# Interface mutations in a minibinder against XisI

The target was the XisI protein from Saprospirales.

Target sequence: MDTLKKYQDAVVDLMEHYAATPFSNSPTVEKQVIADRERNRFQVIGFGWENEDKLVHSTFLHFEIKNGKVWVQQNWTEIPVATELMNRGVAKTDIVLGFVPEYARQDTEYAVA

Starting minibinder sequence: MTIEERLARAQRIADKGVLSADDLEFVLDVIEYFSRNAALVSDEQKAELADIVAEIYKSATPEQKRAILAKAAEYFSQENFERFFAKARQ

The two are predicted to dock like this:
């Protein structure tokens, strides 16, 4: 299995694991895994009516793979996603915390880019 | 030490405006402890820690800032990391 396939599988597996558990406070809001392996764009969105008056449509996880590295573009969950990616075989040096401003990334101990 | 006692000590460290080596070790440990014990910590307490750590960060040396940032990036949720980082830069 090449590194790209391995990293795509790690991201998708993490997203599917997260999506398997309904939202505790809003079980009528569906967690939807959106995986584009050709463009290397991966999201879990929450979508659905929380009640008769409120439609939820929000991104909870957003990953991209660029130049052999997994970019964590958004994590609005309680999952320690960098740790979970490493547990799934992504090297620490191949993880970028994309939600951290570029000038601060060198201090995160993850990759800058 | 309880969650409340940890927060109180972290707040006292922030109030001092000077970060000793022992204080840094305690702050880094609390960041990790709240993550490892998230089920015991309310969302409000997690946000409170983010605010306290941001104040501590402001008075930290460059080396201490790097250590705090690394720990926060690893163990805070993105929401609380962004809360911390926005306030740290005020």
């Amino acid at each position: 299995m090449d590194t790209l396939k391995k990293y795509q599988d790690a991201v998708v597996d993490l997203m599917e694991h997260y999506a398997a558990t309904p939202f505790s406070n809003s079980p009528t809001v569906e967690k939807q895994v959106i995986a584009d392996r050709e463009r290397n764009r991966f999201q879990v969105i929450g979508f659905g009516w929380e009640n008769e008056d409120k439609l939820v449509h929000s991104t909870f996880l957003h990953f991209e793979i660029k130049n052999g590295k997994v970019w964590v573009q958004q994590n609005w969950t309680e999952i320690p996603v960098a740790t979970e990616l490493m547990n799934r075989g992504v090297a620490k040096t191949d993880i970028v915390l994309g939600f951290v401003p570029e000038y601060a990334r060198q201090d995160t101990e993850y990759a800058v880019a | 030490m309880t969650i409340e006692e940890r927060l109180a000590r972290a707040q006292r460290i922030a109030d001092k405006g000077v970060l000793s080596a022992d204080d840094l070790e305690f702050v880094l440990d609390v960041i990790e402890y709240f993550s490892r014990n998230a089920a015991l910590v309310s969302d409000e307490q997690k946000a409170e820690l983010a605010d306290i750590v941001a104040e501590i960060y402001k008075s930290a040396t460059p080396e201490q800032k790097r250590a705090i940032l690394a720990k926060a990036a690893e163990y805070f949720s993105q929401e609380n990391f962004e809360r911390f980082f926005a306030k740290a830069r005020q």

All structures and binding outcomes described here were predicted by computation, and none was measured in an experiment.

## Binder helices 4 and 5 along the target loops

Step 1, Y33W/A70S/E74N, gave a better predicted binder than the starting design and became the current lead. On binder helix 4, Glu74 had only grazed target Tyr110, whereas Asn74 rested against target Pro80 and hydrogen-bonded to the backbone of Ala82 and Thr83 and to the Thr83 side chain. Binder Ala70 had lain against target Thr108 and Glu109; Ser70 kept the Glu109 contact and added a hydrogen bond to its backbone. Position 33, on binder helix 2, made no lasting contact in either form. The new hydrogen bonds offered a plausible explanation, although this step could not separate the mutations.

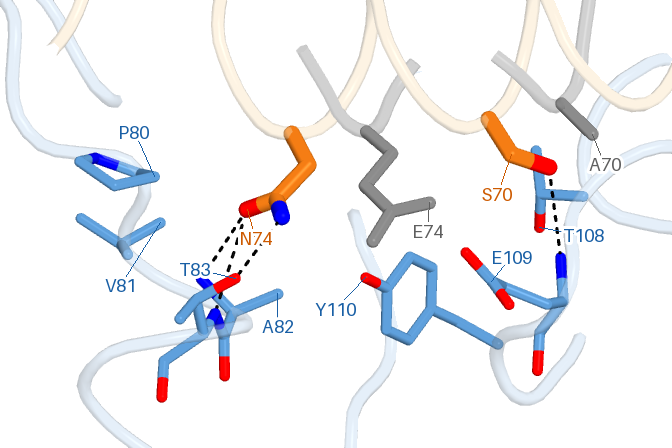
E74N and A70S near target Pro80, Ala82, Thr83 and Glu109, with old side chains in gray, new ones in orange and target residues in blue. Throughout, dashed lines are the polar contacts of just the one model drawn; the discussion ignores those that don't recur across predictions.

In step 2, Q78L was predicted to weaken binding and was not kept. Gln78, on binder helix 5, had contacted target Gln74, Asn75 and Phe99, bonding to the Asn75 backbone through both its own backbone and its side chain. Leucine lay against target Trp76 and Phe99 without those bonds, and binder Lys46 and Glu79 lost their packing with target Glu78 and Trp76, respectively. Nonpolar contact apparently could not replace an amide paired with the target's main chain.

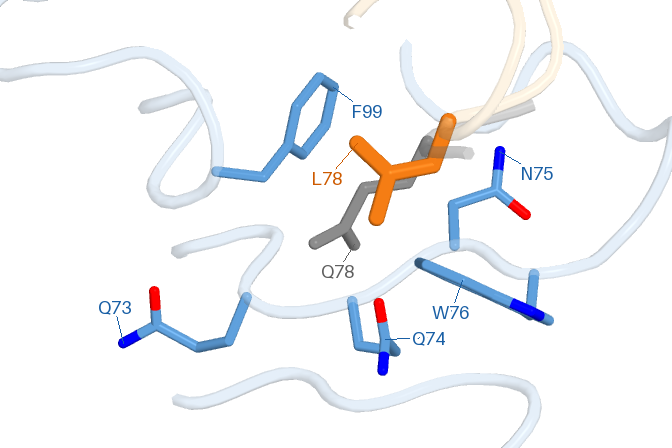
Q78L beside target Gln74, Asn75, Trp76 and Phe99.

Step 3 combined A38S/A73L/F81M and produced a far poorer predicted binder, leaving the current lead in place. Binder Ala38, on helix 2, had touched target Glu78. Binder Ala73 had skimmed target Leu97, Phe99 and Val100, and binder Phe81 had packed against the latter two. The mutant could not be placed reliably on the target, so its contacts were unknown. Crowding at position 73 or loss of the aromatic ring at 81 may have contributed, but no single mutation could be blamed.

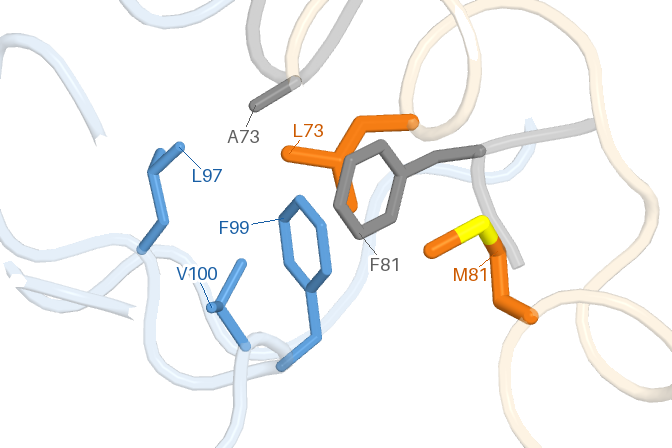
A73L and F81M with target Leu97, Phe99 and Val100.

## Binder helix 4 near target Pro80 to Thr83

R66N/N74V/E82V, in step 4, was predicted to weaken binding greatly and was discarded. In the current lead, binder Arg66 hydrogen-bonded to the backbone of target Gln106, binder Glu82 brushed target Trp76, and binder Asn74 bonded to target Ala82 and Thr83. No dependable complex emerged for the mutant. Valine has no polar side-chain group to take over the bonds of asparagine, which suggested one cause among several.

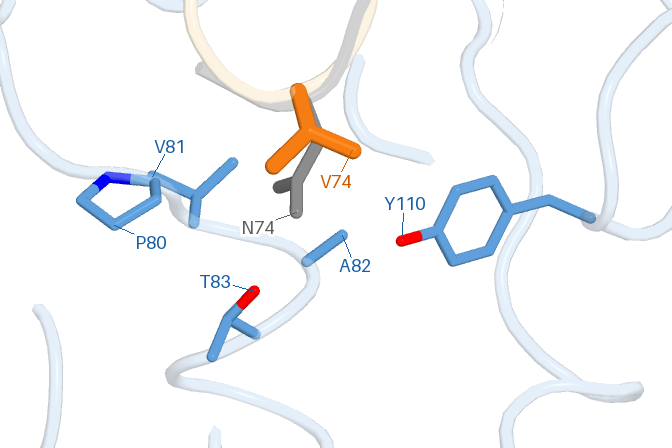
N74V, from step 4, near target Pro80, Ala82, Thr83 and Tyr110.

Step 5 introduced R66H/N74V, which gave a much poorer predicted binder and was also dropped. Its position on the target was again uncertain. Binder Glu82 was intact this time, so a large loss did not require mutating it. Both steps had replaced binder Arg66 as well as Asn74, however, and neither isolated the valine.

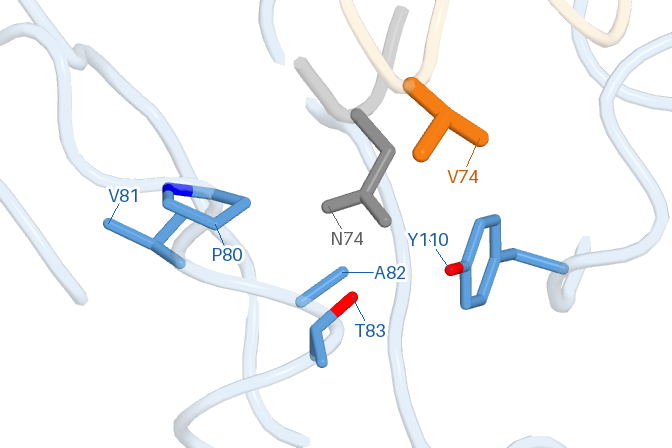
N74V, from step 5, beside target Pro80 to Thr83 and Tyr110.

Step 6 made the single reversion N74E, and predicted binding weakened. The current lead kept Asn74. The variant had no trustworthy bound model, but the comparison showed that asparagine was favored over glutamate with the other step 1 mutations held fixed. Target Ala82 and Thr83 lie at the start of a helix, where backbone NH groups often lack partners, and a short side-chain amide probably had the reach and geometry to meet them.

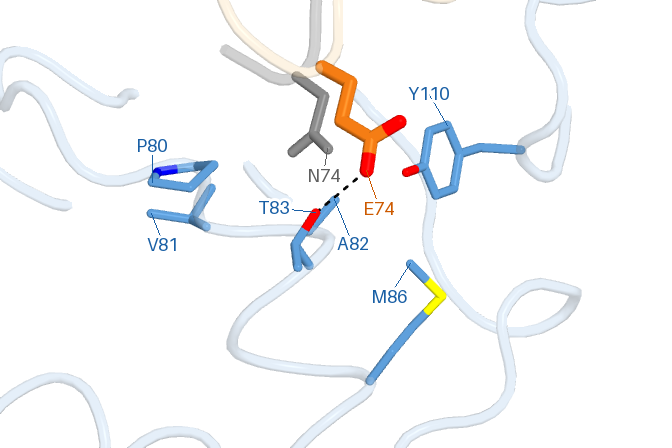
N74E with target Pro80 to Thr83, Met86 and Tyr110.

## The binder's periphery and the patch around target Tyr103

A14L, in step 7, left predicted binding essentially unchanged and was not adopted. Neither alanine nor leucine at this site on binder helix 1 made persistent contact with the target. Binder Arg66 gained a contact with target Asp107, without evident benefit.

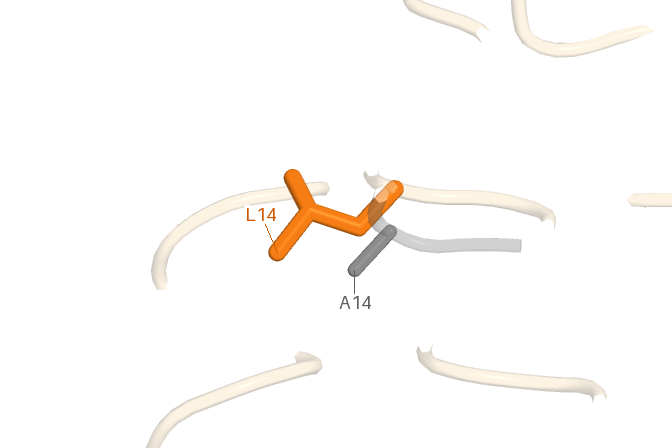
A14L on the binder, with no target residue near enough to be drawn.

In step 8, F85Q yielded a poorer predicted binder, and the current lead stood. Phe85, on binder helix 5, had covered target Pro101, Tyr103 and Ala104. The glutamine variant could not be positioned with confidence. These target residues offer a largely nonpolar surface, which presumably suited an aromatic ring better than a flexible polar side chain.

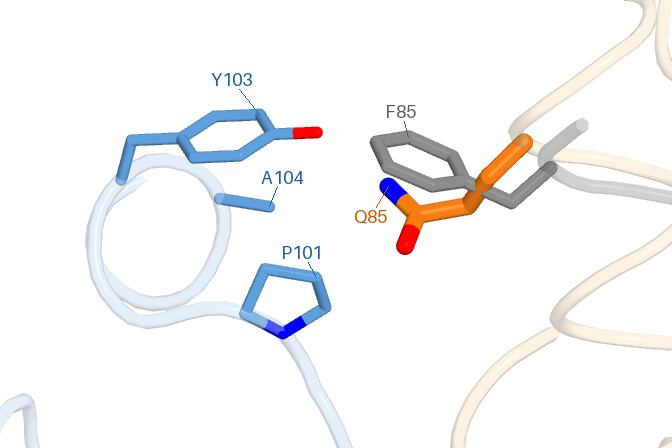
F85Q next to target Pro101, Tyr103 and Ala104.

Step 9, A67K, was predicted to strengthen binding and was carried forward. Ala67, on binder helix 4, had made no stable target contact, and lysine only just reached target Glu109. Elsewhere, binder Arg66 came against target Asp107, while binder Lys46 lost its packing with target Glu78. A positive charge near the acidic target residues Asp107 and Glu109 may have helped, but the contacts alone did not establish a cause.

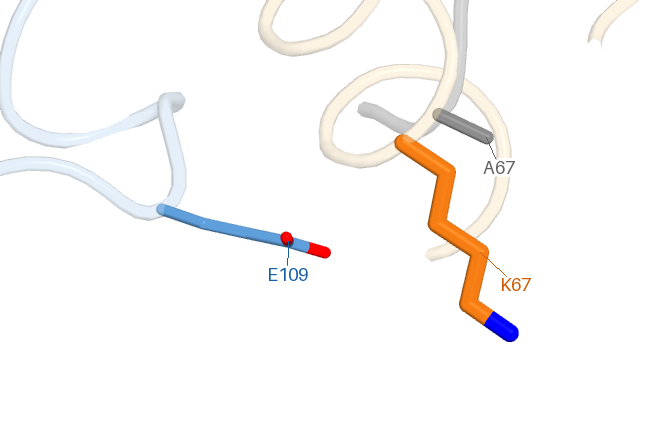
A67K and target Glu109.

With F85W, step 10 produced a better predicted binder, which became the current lead. Tryptophan preserved the packing of phenylalanine against target Pro101, Tyr103 and Ala104 and added a hydrogen bond to Tyr103. Binder Arg66 also exchanged its contact with target Asp107 for a bond to the Thr108 backbone. Indole combines a broad aromatic face with an NH donor. Since glutamine can also donate hydrogen bonds yet had fared poorly, the bond seemed useful as an addition to ring packing.

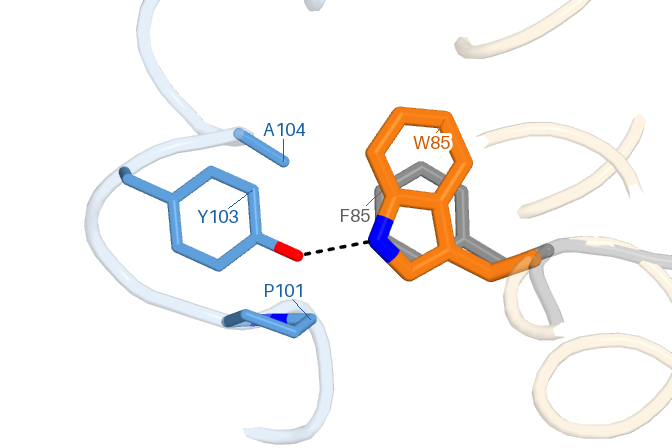
F85W alongside target Pro101, Tyr103 and Ala104.

## Around target Phe99, Asn75 and Thr83

Step 11 tested A73F, which was predicted to weaken binding and was set aside. Ala73, on binder helix 4, had made only faint contact with target Leu97, Phe99 and Val100. Phenylalanine packed against all of these and target Val72, while binder Arg66 and Ser70 gained contacts with target Asp107 and Tyr110, respectively. The added contacts did not explain the loss. One possibility was that the ring was too bulky for the helix to sit comfortably against the target.

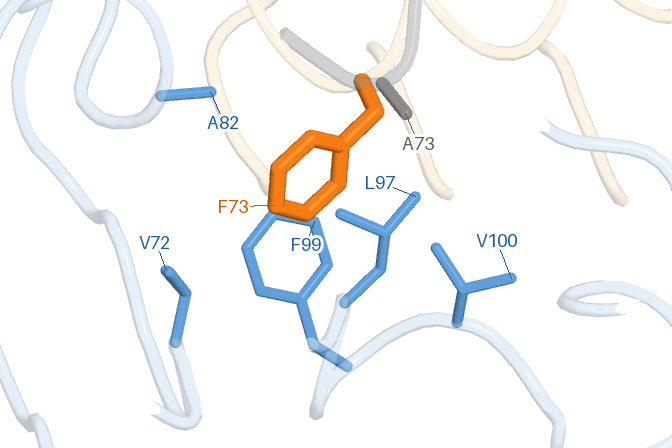
A73F among target Val72, Leu97, Phe99 and Val100.

Q78F, in step 12, made the design a far poorer predicted binder, so binder Gln78 stayed. Phenylalanine retained the main-chain hydrogen bond with target Asn75 and the contacts with Trp76 and Phe99. It lost the packing against target Gln74 and Asn75, along with the side-chain bond to the Asn75 backbone. Together with the leucine result, this suggested that the glutamine side chain itself mattered, even at a site with aromatic neighbors.

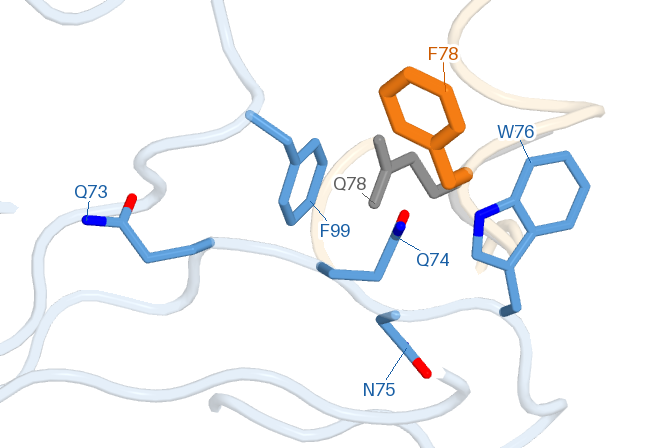
Q78F, from step 12, near target Gln74, Asn75, Trp76 and Phe99.

Step 13 applied N74E to the updated lead, where it was predicted to weaken binding sharply and was rejected. Binder Asn74 had nestled against target Pro80 and Ala82 and bonded to the backbone of Ala82 and Thr83. Glutamate lost those interactions, keeping a bond to the target Thr83 side chain while bonding to and touching Tyr110. Binder Asp43 also came close to the like charge of target Glu78, and binder Arg66 lost its bond to target Thr108. Bonds to side-chain hydroxyls appeared to be a poor substitute for bonds to the backbone.

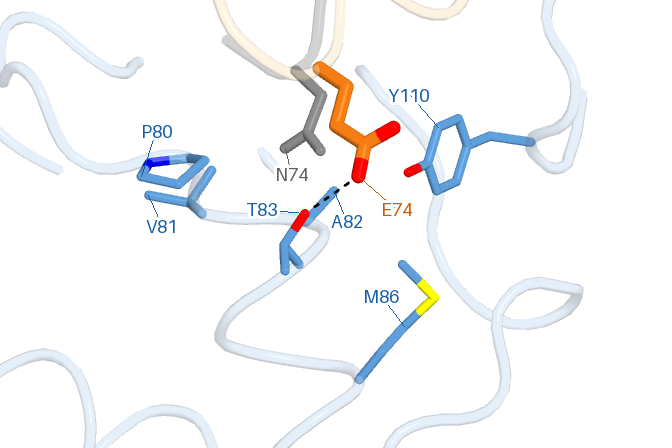
N74E, from step 13, beside target Pro80, Ala82, Thr83 and Tyr110.

In step 14, Q78F/R89M gave a much poorer predicted binder and was not retained. Binder Phe78 again lacked the contact with target Gln74 and the side-chain bond to the Asn75 backbone. At position 89 of binder helix 5, arginine and methionine both merely brushed target Tyr103. Q78F alone had already caused a large loss, and R89M did not rescue it.

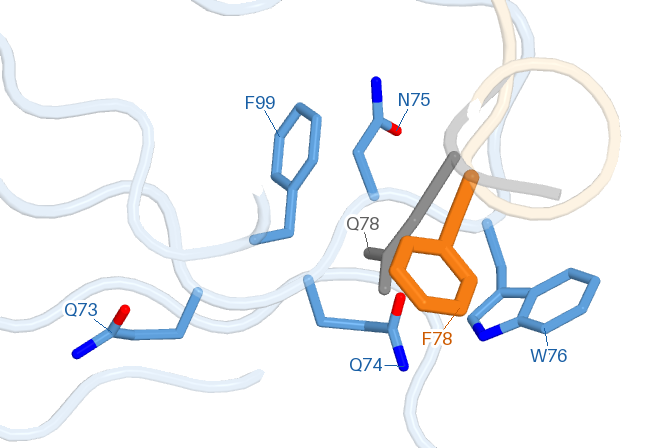
Q78F, from step 14, with target Gln73 to Trp76 and Phe99.

## Target Pro101 to Glu109 and the binder scaffold

S70V/W85E, in step 15, was predicted to weaken binding severely, and the current lead was unchanged. No reliable bound arrangement was obtained. Valine lacks the hydroxyl with which binder Ser70 had bonded to the backbone of target Glu109. Glutamate replaced the ring of binder Trp85, which had covered target Pro101, Tyr103 and Ala104, with a charged group. Either mutation, or both, could have been responsible.

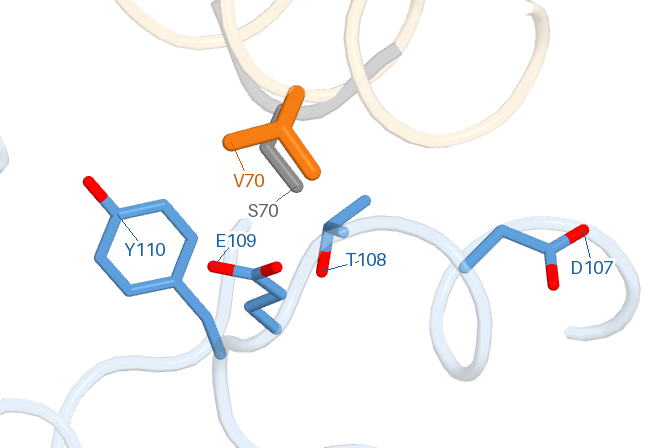
S70V near target Asp107, Thr108, Glu109 and Tyr110.

Step 16 introduced A10L/K71N, giving a better predicted binder that became the current lead. Neither position 10 on binder helix 1 nor position 71 on helix 4 made sustained contact with the target, before or after mutation. The contacts therefore left the gain unexplained, although an indirect effect on the binder's fold was conceivable.

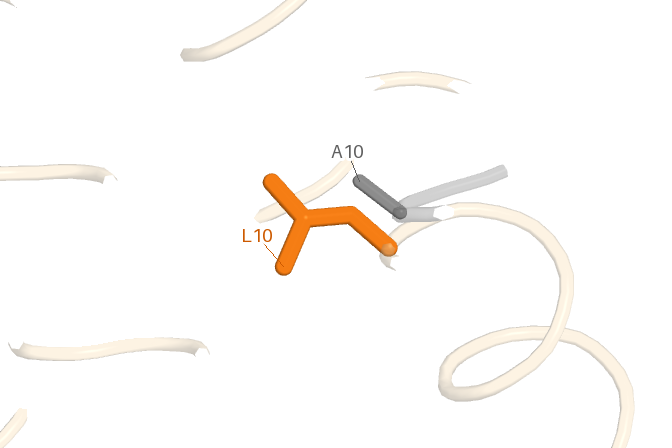
A10L on the binder, with no target residue within drawing distance.

## The whole interface

The step 16 design was the best overall. It carried A10L/Y33W/A67K/A70S/K71N/E74N/F85W and was a far better predicted binder than the starting design, with a confidently modelled interface.

Final minibinder sequence: MTIEERLARLQRIADKGVLSADDLEFVLDVIEWFSRNAALVSDEQKAELADIVAEIYKSATPEQKRKILSNAANYFSQENFERFWAKARQ

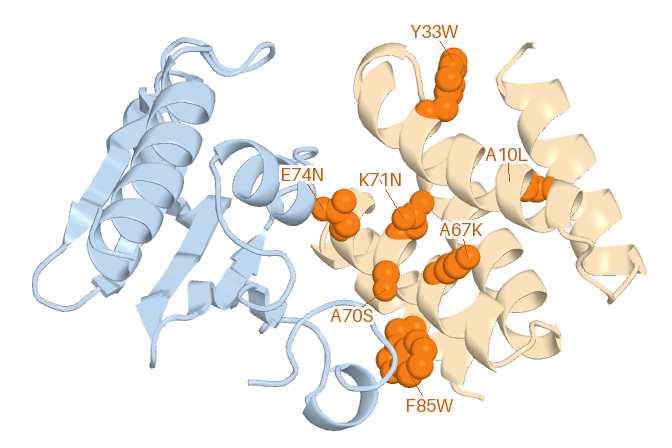
The final complex, with the target in pale blue, the binder in pale orange and the side chains that differ from the start as orange spheres.

The predictions favored a binder whose helices 4 and 5 met the target's exposed backbone with neutral polar side chains. The clearest cases were binder Asn74, facing target Ala82 and Thr83, and binder Gln78, facing target Asn75. Binder Ser70 bonded similarly to target Glu109, although it was never varied alone.

They also favored an aromatic ring at binder position 85, preferably tryptophan, over target Pro101, Tyr103 and Ala104. Lysine was preferred to alanine at binder position 67, near the target's acidic loop. Other contacts were present but not individually tested: binder Phe81 with target Phe99 and Val100, binder Tyr75 with target Pro80, binder Leu69 with target Asp107 and Thr108, and binder Ala38 and Lys46 with target Glu78, the lysine forming a salt bridge.

On the binder, the predictions argued against glutamate at 74, leucine or phenylalanine at 78, and glutamine at 85. Valine at 70 or 74, leucine at 73 and glutamate at 85 were disfavored only as parts of combinations. At 73, they favored keeping the small alanine over a phenylalanine that touched more of the target.